Side chains for a minibinder against an OmpR/PhoB-type domain

A tryptophan on a loop is the most distinctive residue of this binding site, which belongs to an OmpR/PhoB-type domain-containing protein from the Terrabacteria group. The binder is a helical miniprotein of 90 residues. All structures here are predicted, and every outcome is computed at the interface rather than measured.

Target sequence: MSNTLCTAPVSLCKKCNSLDVDYFTRTVTNENGNIIHLTAKEFDLLYFLSSHKGQVFTKEQIYEKVWGYDNAPDASNLSSFIRKLRLKIEPHPDNPRYIITVWGVGYKFSGEEKP

Starting binder sequence: QSREIFEGLSASDQDLLNDLFMGSGLPDTEASLVLLAEGTSKEVLDALMRVIQNDPNISEKEKKRRKKRLKKIIKRMKKILKEVRRRNHQ

Folding the sequences together gives this model.
């Protein structure tokens, strides 16, 4: 699906299908212009991934970077956290465009690169 | 073929499946995913079931739930594989 056309106000047309993550205000604005309210760790996770678009991280790497090495006792819970985050930021949480599971490795942030 | 199968699953199913394969020691190759979808390799299925069974952090009830979930995922993968092969006529 092409994103060549935008129905939002003219100033943001080329970003109509993108998620806006603002570090300084700790706010996330979805592609419809609505502000998404995240917990502190939800924001930290989203910011980390979206700051490294296209880079694939293992569950262990993500957990260590977002929760800290000394506080990462069980990476098995990350999938549940990712699911909760997707429910808030994805237009279609079960078919996500932002937080993508990468077979055999882990997760990445893809943004506008979905074919 | 394996990418189409994986991408056709819901994100929650993708996450569970990926976690199980990573824990199994099986190669994360495209062939392993296709073998699971075909249902022709008991060795792959048994390895994934063993990951669930050996998880020290979940109850026996939750182990049963995840095993049922895995079987549902495999049924969905089989449907996707048939559709992909029918579409591609290969």
């Amino acid at each position: 699906m092409s994103n060549t056309l935008c129905t939002a106000p003219v100033s943001l047309c080329k970003k109509c299908n993108s998620l806006d993550v603002d570090y300084f205000t700790r706010t996330v604005t979805n592609e419809n212009g609505n502000i998404i309210h995240l917990t502190a760790k939800e924001f930290d996770l989203l910011y980390f991934l979206s700051s490294h678009k296209g880079q694939v991280f293992t569950k262990e790497q993500i957990y260590e970077k977002v929760w800290g090495y000394d506080n990462a006792p069980d990476a098995s819970n990350l999938s549940s956290f990712i699911r909760k985050l997707r429910l808030k930021i994805e237009p279609h949480p079960d078919n996500p465009r932002y937080i993508i599971t990468v077979w055999g490795v882990g997760y990445k942030f893809s943004g506008e690169e979905k074919p | 073929q394996s990418r189409e199968i994986f991408e056709g699953l819901s994100a929650s199913d993708q996450d569970l499946l990926n976690d199980l394969f990573m824990g199994s020691g099986l190669p994360d190759t495209e062939a392993s995913l296709v073998l699971l979808a075909e249902g022709t390799s008991k060795e792959v299925l048994d390895a994934l079931m063993r990951v669930i069974q050996n998880d020290p952090n979940i109850s026996e009830k939750e182990k049963k739930r995840r095993k049922k979930r895995l079987k549902k995922i495999i049924k969905r993968m089989k449907k996707i594989l048939k559709e992909v092969r029918r579409r591609n006529h290969q």

The tryptophan is the target's W103, and the site also includes its strand residue T101 and the charged K59, R86 and D94. The binder lays its second helix across this surface. Each mutant makes one replacement in the incumbent, the best design so far, and is compared with it.

Binder A11, in the second helix, rests against target D94 and P96 and forms a backbone-to-backbone hydrogen bond with D94. What does A11E do? Predicted affinity falls sharply, and the mutant cannot be placed reliably on the target. Glutamate is probably too long for this close approach, and its charge may also repel D94.

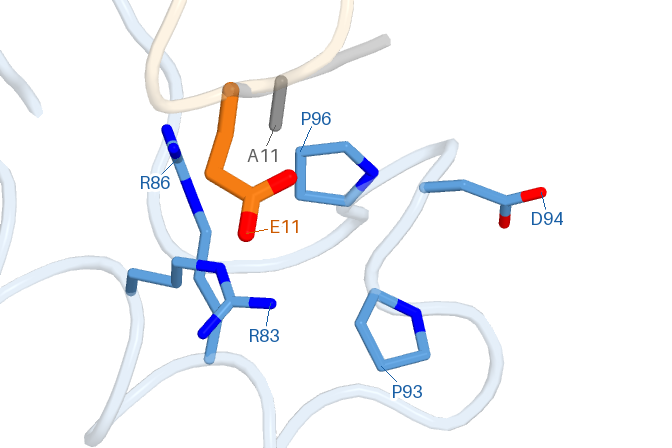
A11E is shown with the old side chain in gray, the new one in orange, and target R83, R86, P93, D94 and P96 in blue. These views use one predicted model apiece and draw its polar contacts as dashes; some don't hold up in repeat predictions, and the text doesn't count them.

How does A11H fare, with a mostly neutral ring replacing the methyl group beside target D94 and P96? It ranks far lower than the incumbent, and its binding mode is uncertain. Since histidine carries no negative charge, bulk is the likelier problem shared by both replacements.

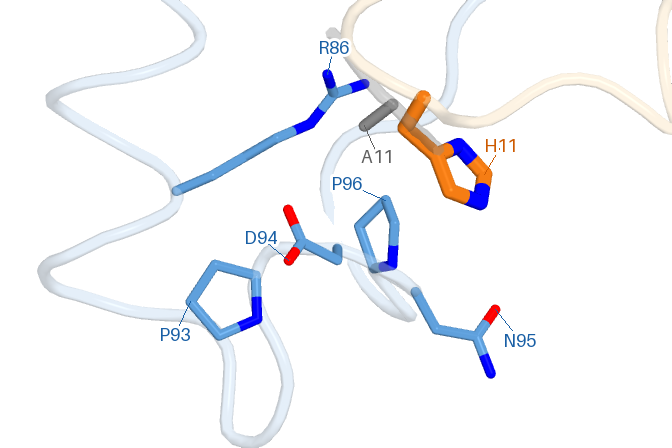
A11H is shown with target R86, P93, D94, N95 and P96.

Binder N18, further along the helix, touches target T101 and W103 and hydrogen-bonds to the backbone of V102 and G104. What follows when N18Q lengthens it by one carbon? Predicted affinity is essentially unchanged, so the incumbent stays. Glutamine keeps the hydrogen bonds and the W103 contact but leaves T101, while binder M22 loses touch with target V105. Retaining the amide, which can both donate and accept hydrogen bonds, seems to be enough.

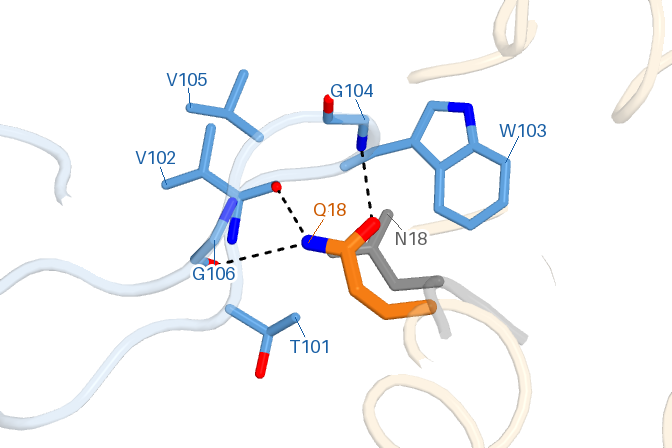
N18Q appears beside target residues T101 through G106.

What if N18W puts a large aromatic ring where that amide meets the backbone of target V102 and G104? The predicted effect is negative, and no dependable pose emerges. Tryptophan offers more surface, but it presumably cannot reproduce the amide's hydrogen bonds.

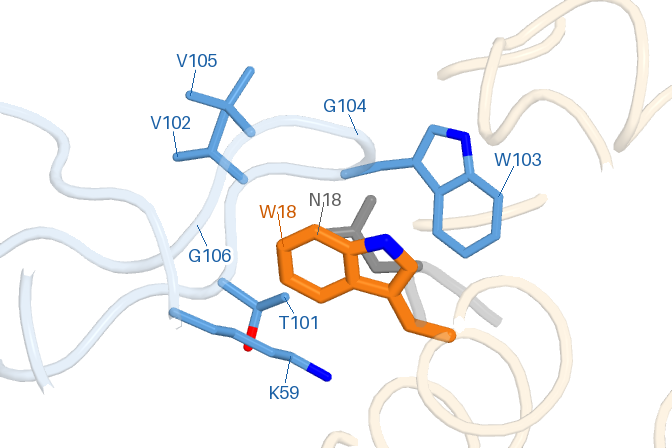
N18W appears with target K59 and T101 through G106.

N18T offers the same stretch of target backbone a hydroxyl in place of the amide. How does it compare? It ranks far lower, with no trustworthy placement. Threonine is polar, but its short, branched side chain may not reach the groups that asparagine does.

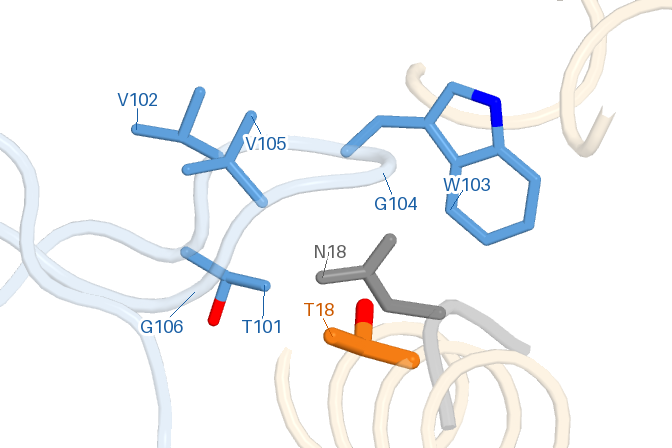
N18T is drawn next to target T101 through G106.

And N18V, which replaces the asparagine lying against target T101 and W103 with a small hydrophobic residue? Predicted affinity decreases, and the pose is again uncertain. The likely cost is that valine's side chain cannot hydrogen-bond. There are no reliable contacts to explain why it suffers less than threonine.

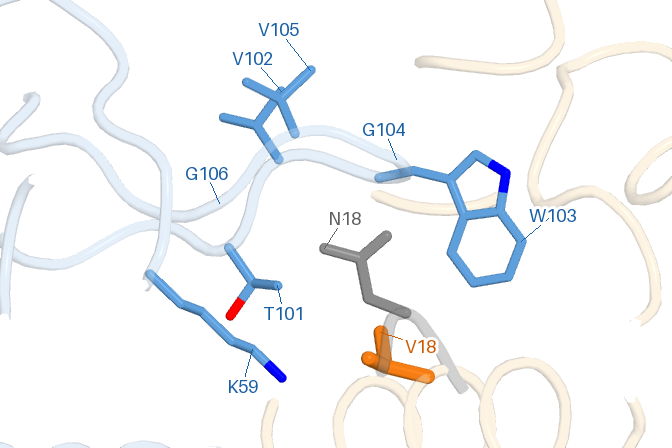
N18V is drawn with target K59 and T101 through G106.

Binder D15, in the second helix, forms a salt bridge with target R86, hydrogen-bonds to T101 and lies against Y107. What is the effect of D15A? Predicted affinity falls steeply, and the complex has no convincing arrangement. Removing the carboxylate takes away both the charge pairing and the hydrogen bond, which probably anchor this helix.

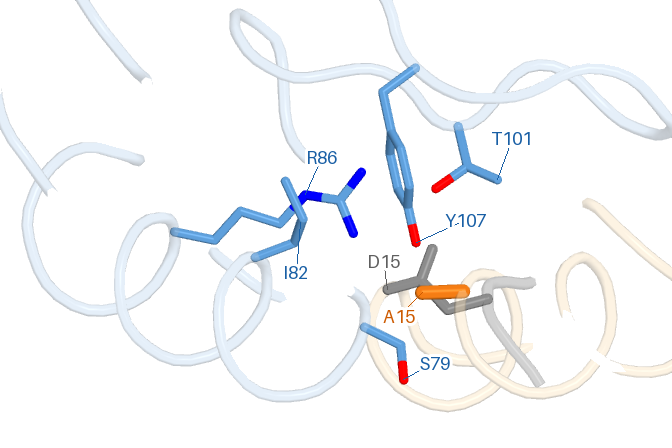
D15A is shown among target S79, I82, R86, T101 and Y107.

Binder D28, in the loop before the third helix, touches target G104 and hydrogen-bonds through its own backbone to W103. Where does D28L rank? It ranks far lower, without a credible pose. Leucine has the same backbone, so the contacts do not readily explain the loss. Aspartate often stabilizes turns and helix starts, and it may be shaping this loop.

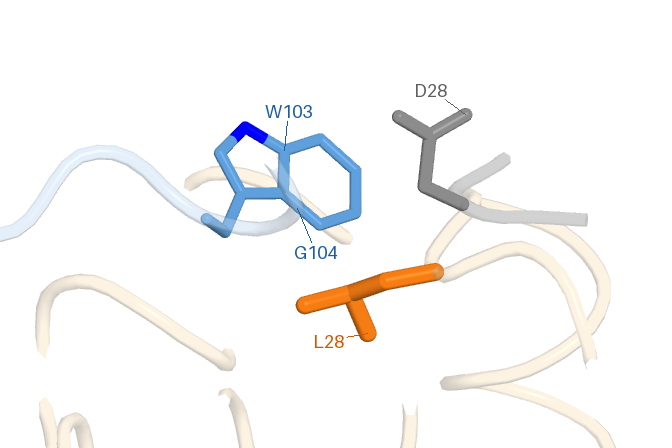
D28L is shown beside target W103 and G104.

What happens when D15Y exchanges the carboxylate that engages target R86 and T101 for a phenol ring? The predicted effect is strongly negative, and the binder's position is left in doubt. Tyrosine may crowd the site, but like alanine it lacks the negative charge, which is the simplest explanation for both results.

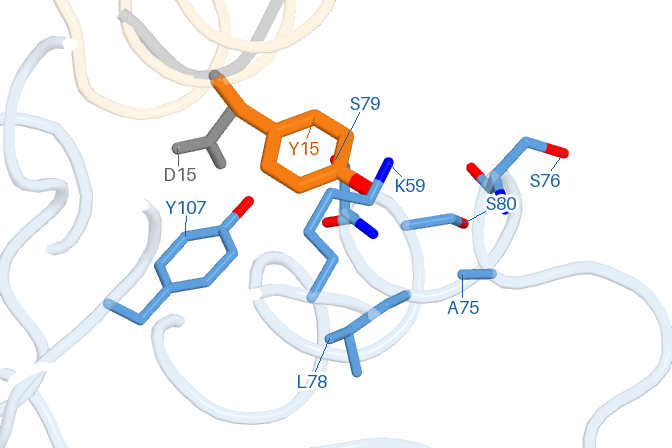
D15Y is laid onto the earlier design's pose, with target residues including K59, S76, S79 and Y107.

Binder E30, in the third helix, has no stable contact with the target. Does shortening it with E30D change anything? Predicted affinity rises, and this mutant becomes the incumbent. D30 hydrogen-bonds to target W103. The charge is the same, so the gain probably comes from geometry, with a shorter, less flexible side chain holding its carboxylate where the tryptophan can use it.

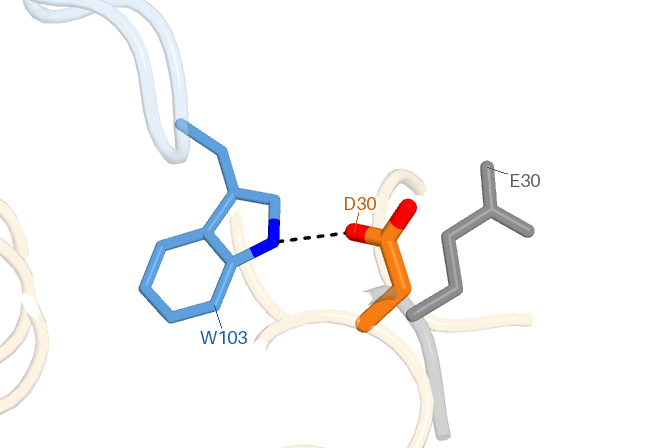
E30D is shown with target W103, the old binder laid onto the new pose.

With D30 in place, how does A11Y do at the alanine that sits against target D94 and P96? Predicted affinity decreases greatly, and no reliable complex is predicted. Tyrosine joins glutamate and histidine in suggesting that the two backbones come too close here to admit a large side chain.

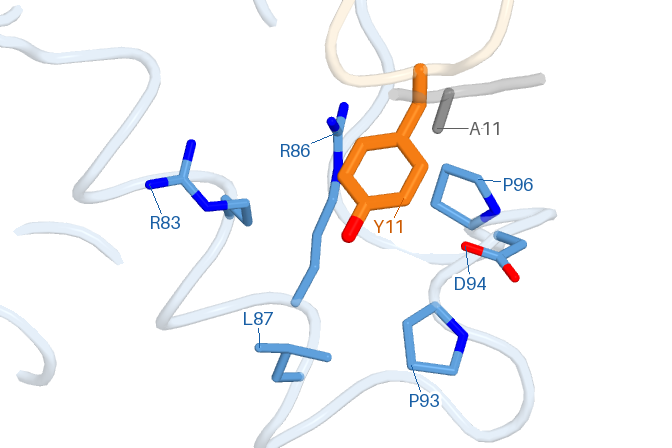
A11Y appears among target R83, R86, L87, P93, D94 and P96.

Binder S10, in the loop before the second helix, only grazes target D94 in the incumbent. What comes of S10K? It ranks higher and is carried forward with D30. K10 now packs against D94. Its longer reach and a positive charge near the acidic residue plausibly both help, although no salt bridge is seen.

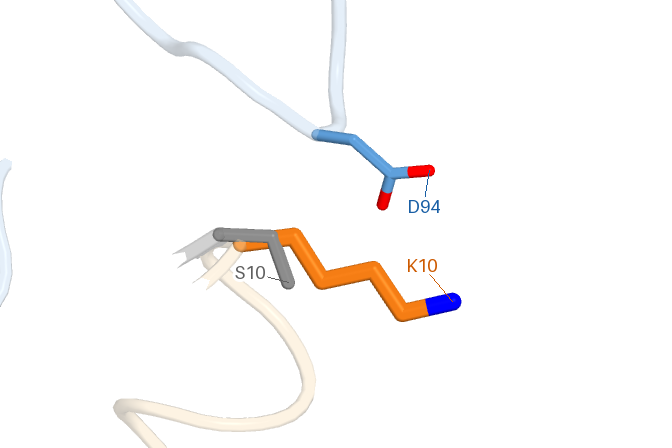
S10K appears next to target D94.

Binder F21, in the second helix, leans on target W103. What is the result of F21L, which trades its ring for an aliphatic group? Predicted affinity falls. L21 still touches W103, and binder L17 and T29 gain contact with it too. The broad aromatic ring probably fits the tryptophan better than these contacts together do.

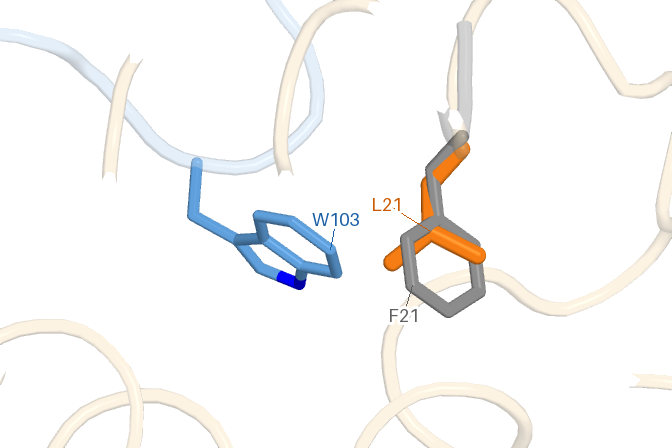
F21L is drawn against target W103.

Binder T29, in the third helix, makes only glancing contact with target W103. What does removing its methyl group through T29S do? The ranking hardly moves, and the incumbent keeps its threonine. S29 does settle against W103, but apparently neither that contact nor the methyl group counts for much on balance.

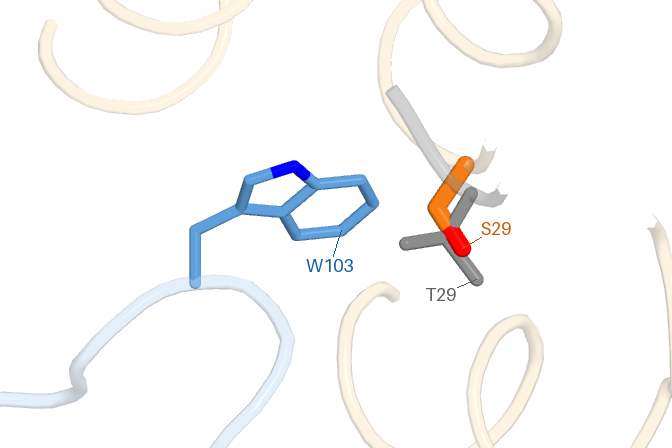
T29S is drawn with target W103.

Binder E7, in the first helix, makes no lasting contact with the target. How does E7Y turn out? Predicted affinity increases, and Y7 joins K10 and D30 in the incumbent. The tyrosine packs against target W103 and hydrogen-bonds to its backbone, while binder T29 also comes to rest on W103. A ring tipped with a hydroxyl seems well suited to a spot that offers both nonpolar surface and a free backbone group.

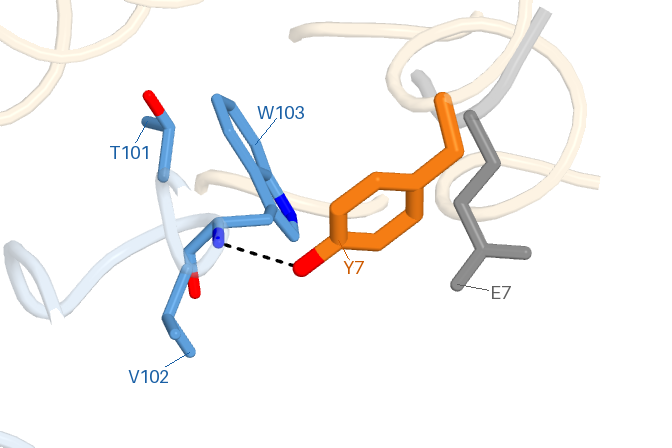
E7Y is shown near target T101, V102 and W103.

What if Y7W replaces that tyrosine, which lies on target W103 and bonds to its backbone, with a larger aromatic residue? The mutant ranks lower, and Y7 stays. W7 holds no consistent contact with the target. The position probably depends on tyrosine's shape and hydroxyl more than on aromatic character alone.

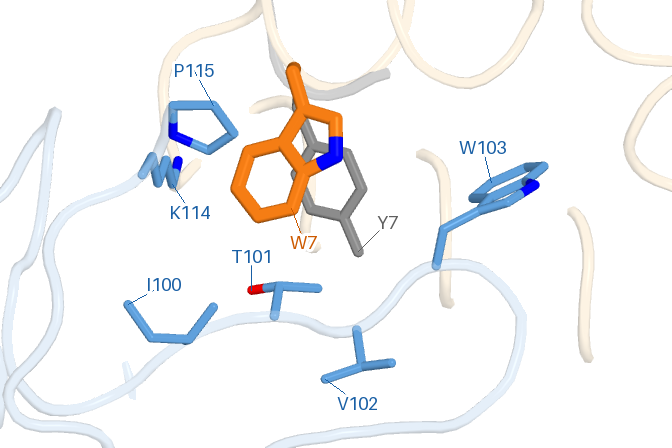
Y7W is shown with target I100 through W103, K114 and P115.

Binder N18 still touches target T101 and W103 and bonds to the backbone of V102 and G104. How does the flexible, nonpolar replacement N18M compare? The predicted effect is negative. M18 lies against target T101, W103, G106 and Y107, but the amide's hydrogen bonds are gone. Elsewhere, binder S12 gains a hydrogen bond to target D94, and binder D28 touches W103 and bonds to it through its own backbone. Binder M22 loses contact with target G104, and W103 loses both the packing of T29 and the hydrogen bond from D30. These shifts blur the cause, but the result fits a preference for an amide at position 18.

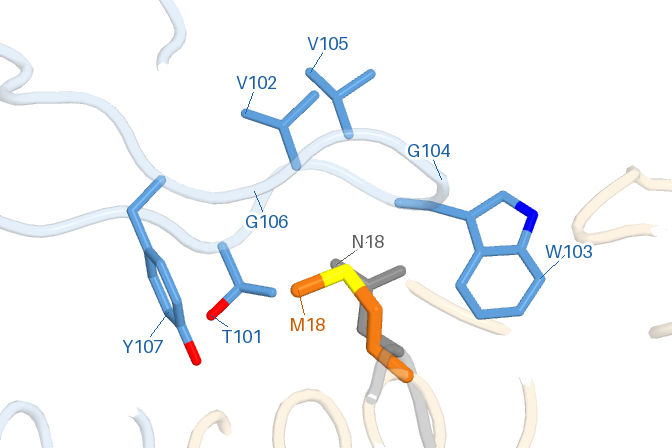
N18M is shown alongside target T101 through Y107.

The best design overall is E7Y/S10K/E30D, which ranks far higher than the start and has a confidently predicted interface.

Final binder sequence: QSREIFYGLKASDQDLLNDLFMGSGLPDTDASLVLLAEGTSKEVLDALMRVIQNDPNISEKEKKRRKKRLKKIIKRMKKILKEVRRRNHQ

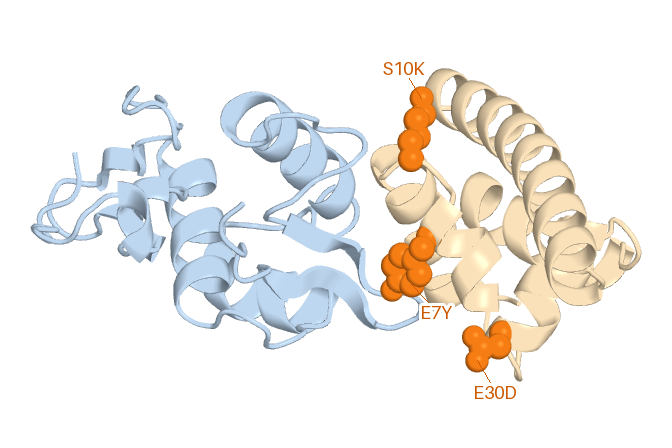
The whole final complex is shown with the target in pale blue, the binder in pale orange and the side chains that differ from the start as orange spheres.

The predictions favor a binder whose second helix matches this target closely in size and polarity. They favor a small alanine at position 11 against target D94 and P96, aspartate at 15 for R86 and T101, and an amide at 18, either asparagine or glutamine, for the backbone of V102 and G104. Binder D19 also pairs with target K59 and bonds to S79, though no mutant tests it.

Around target W103, the predictions favor a mix of rings and hydrogen-bonding groups from all three contacting helices: tyrosine at binder position 7, phenylalanine at 21 and aspartate at 30, with threonine or serine at 29. In the binder's loops, they favor lysine at 10 beside target D94 and keeping aspartate at 28. The changes to avoid are bulk at 11, loss of the carboxylate at 15 or the amide at 18, leucine at 21 or 28, and tryptophan at 7.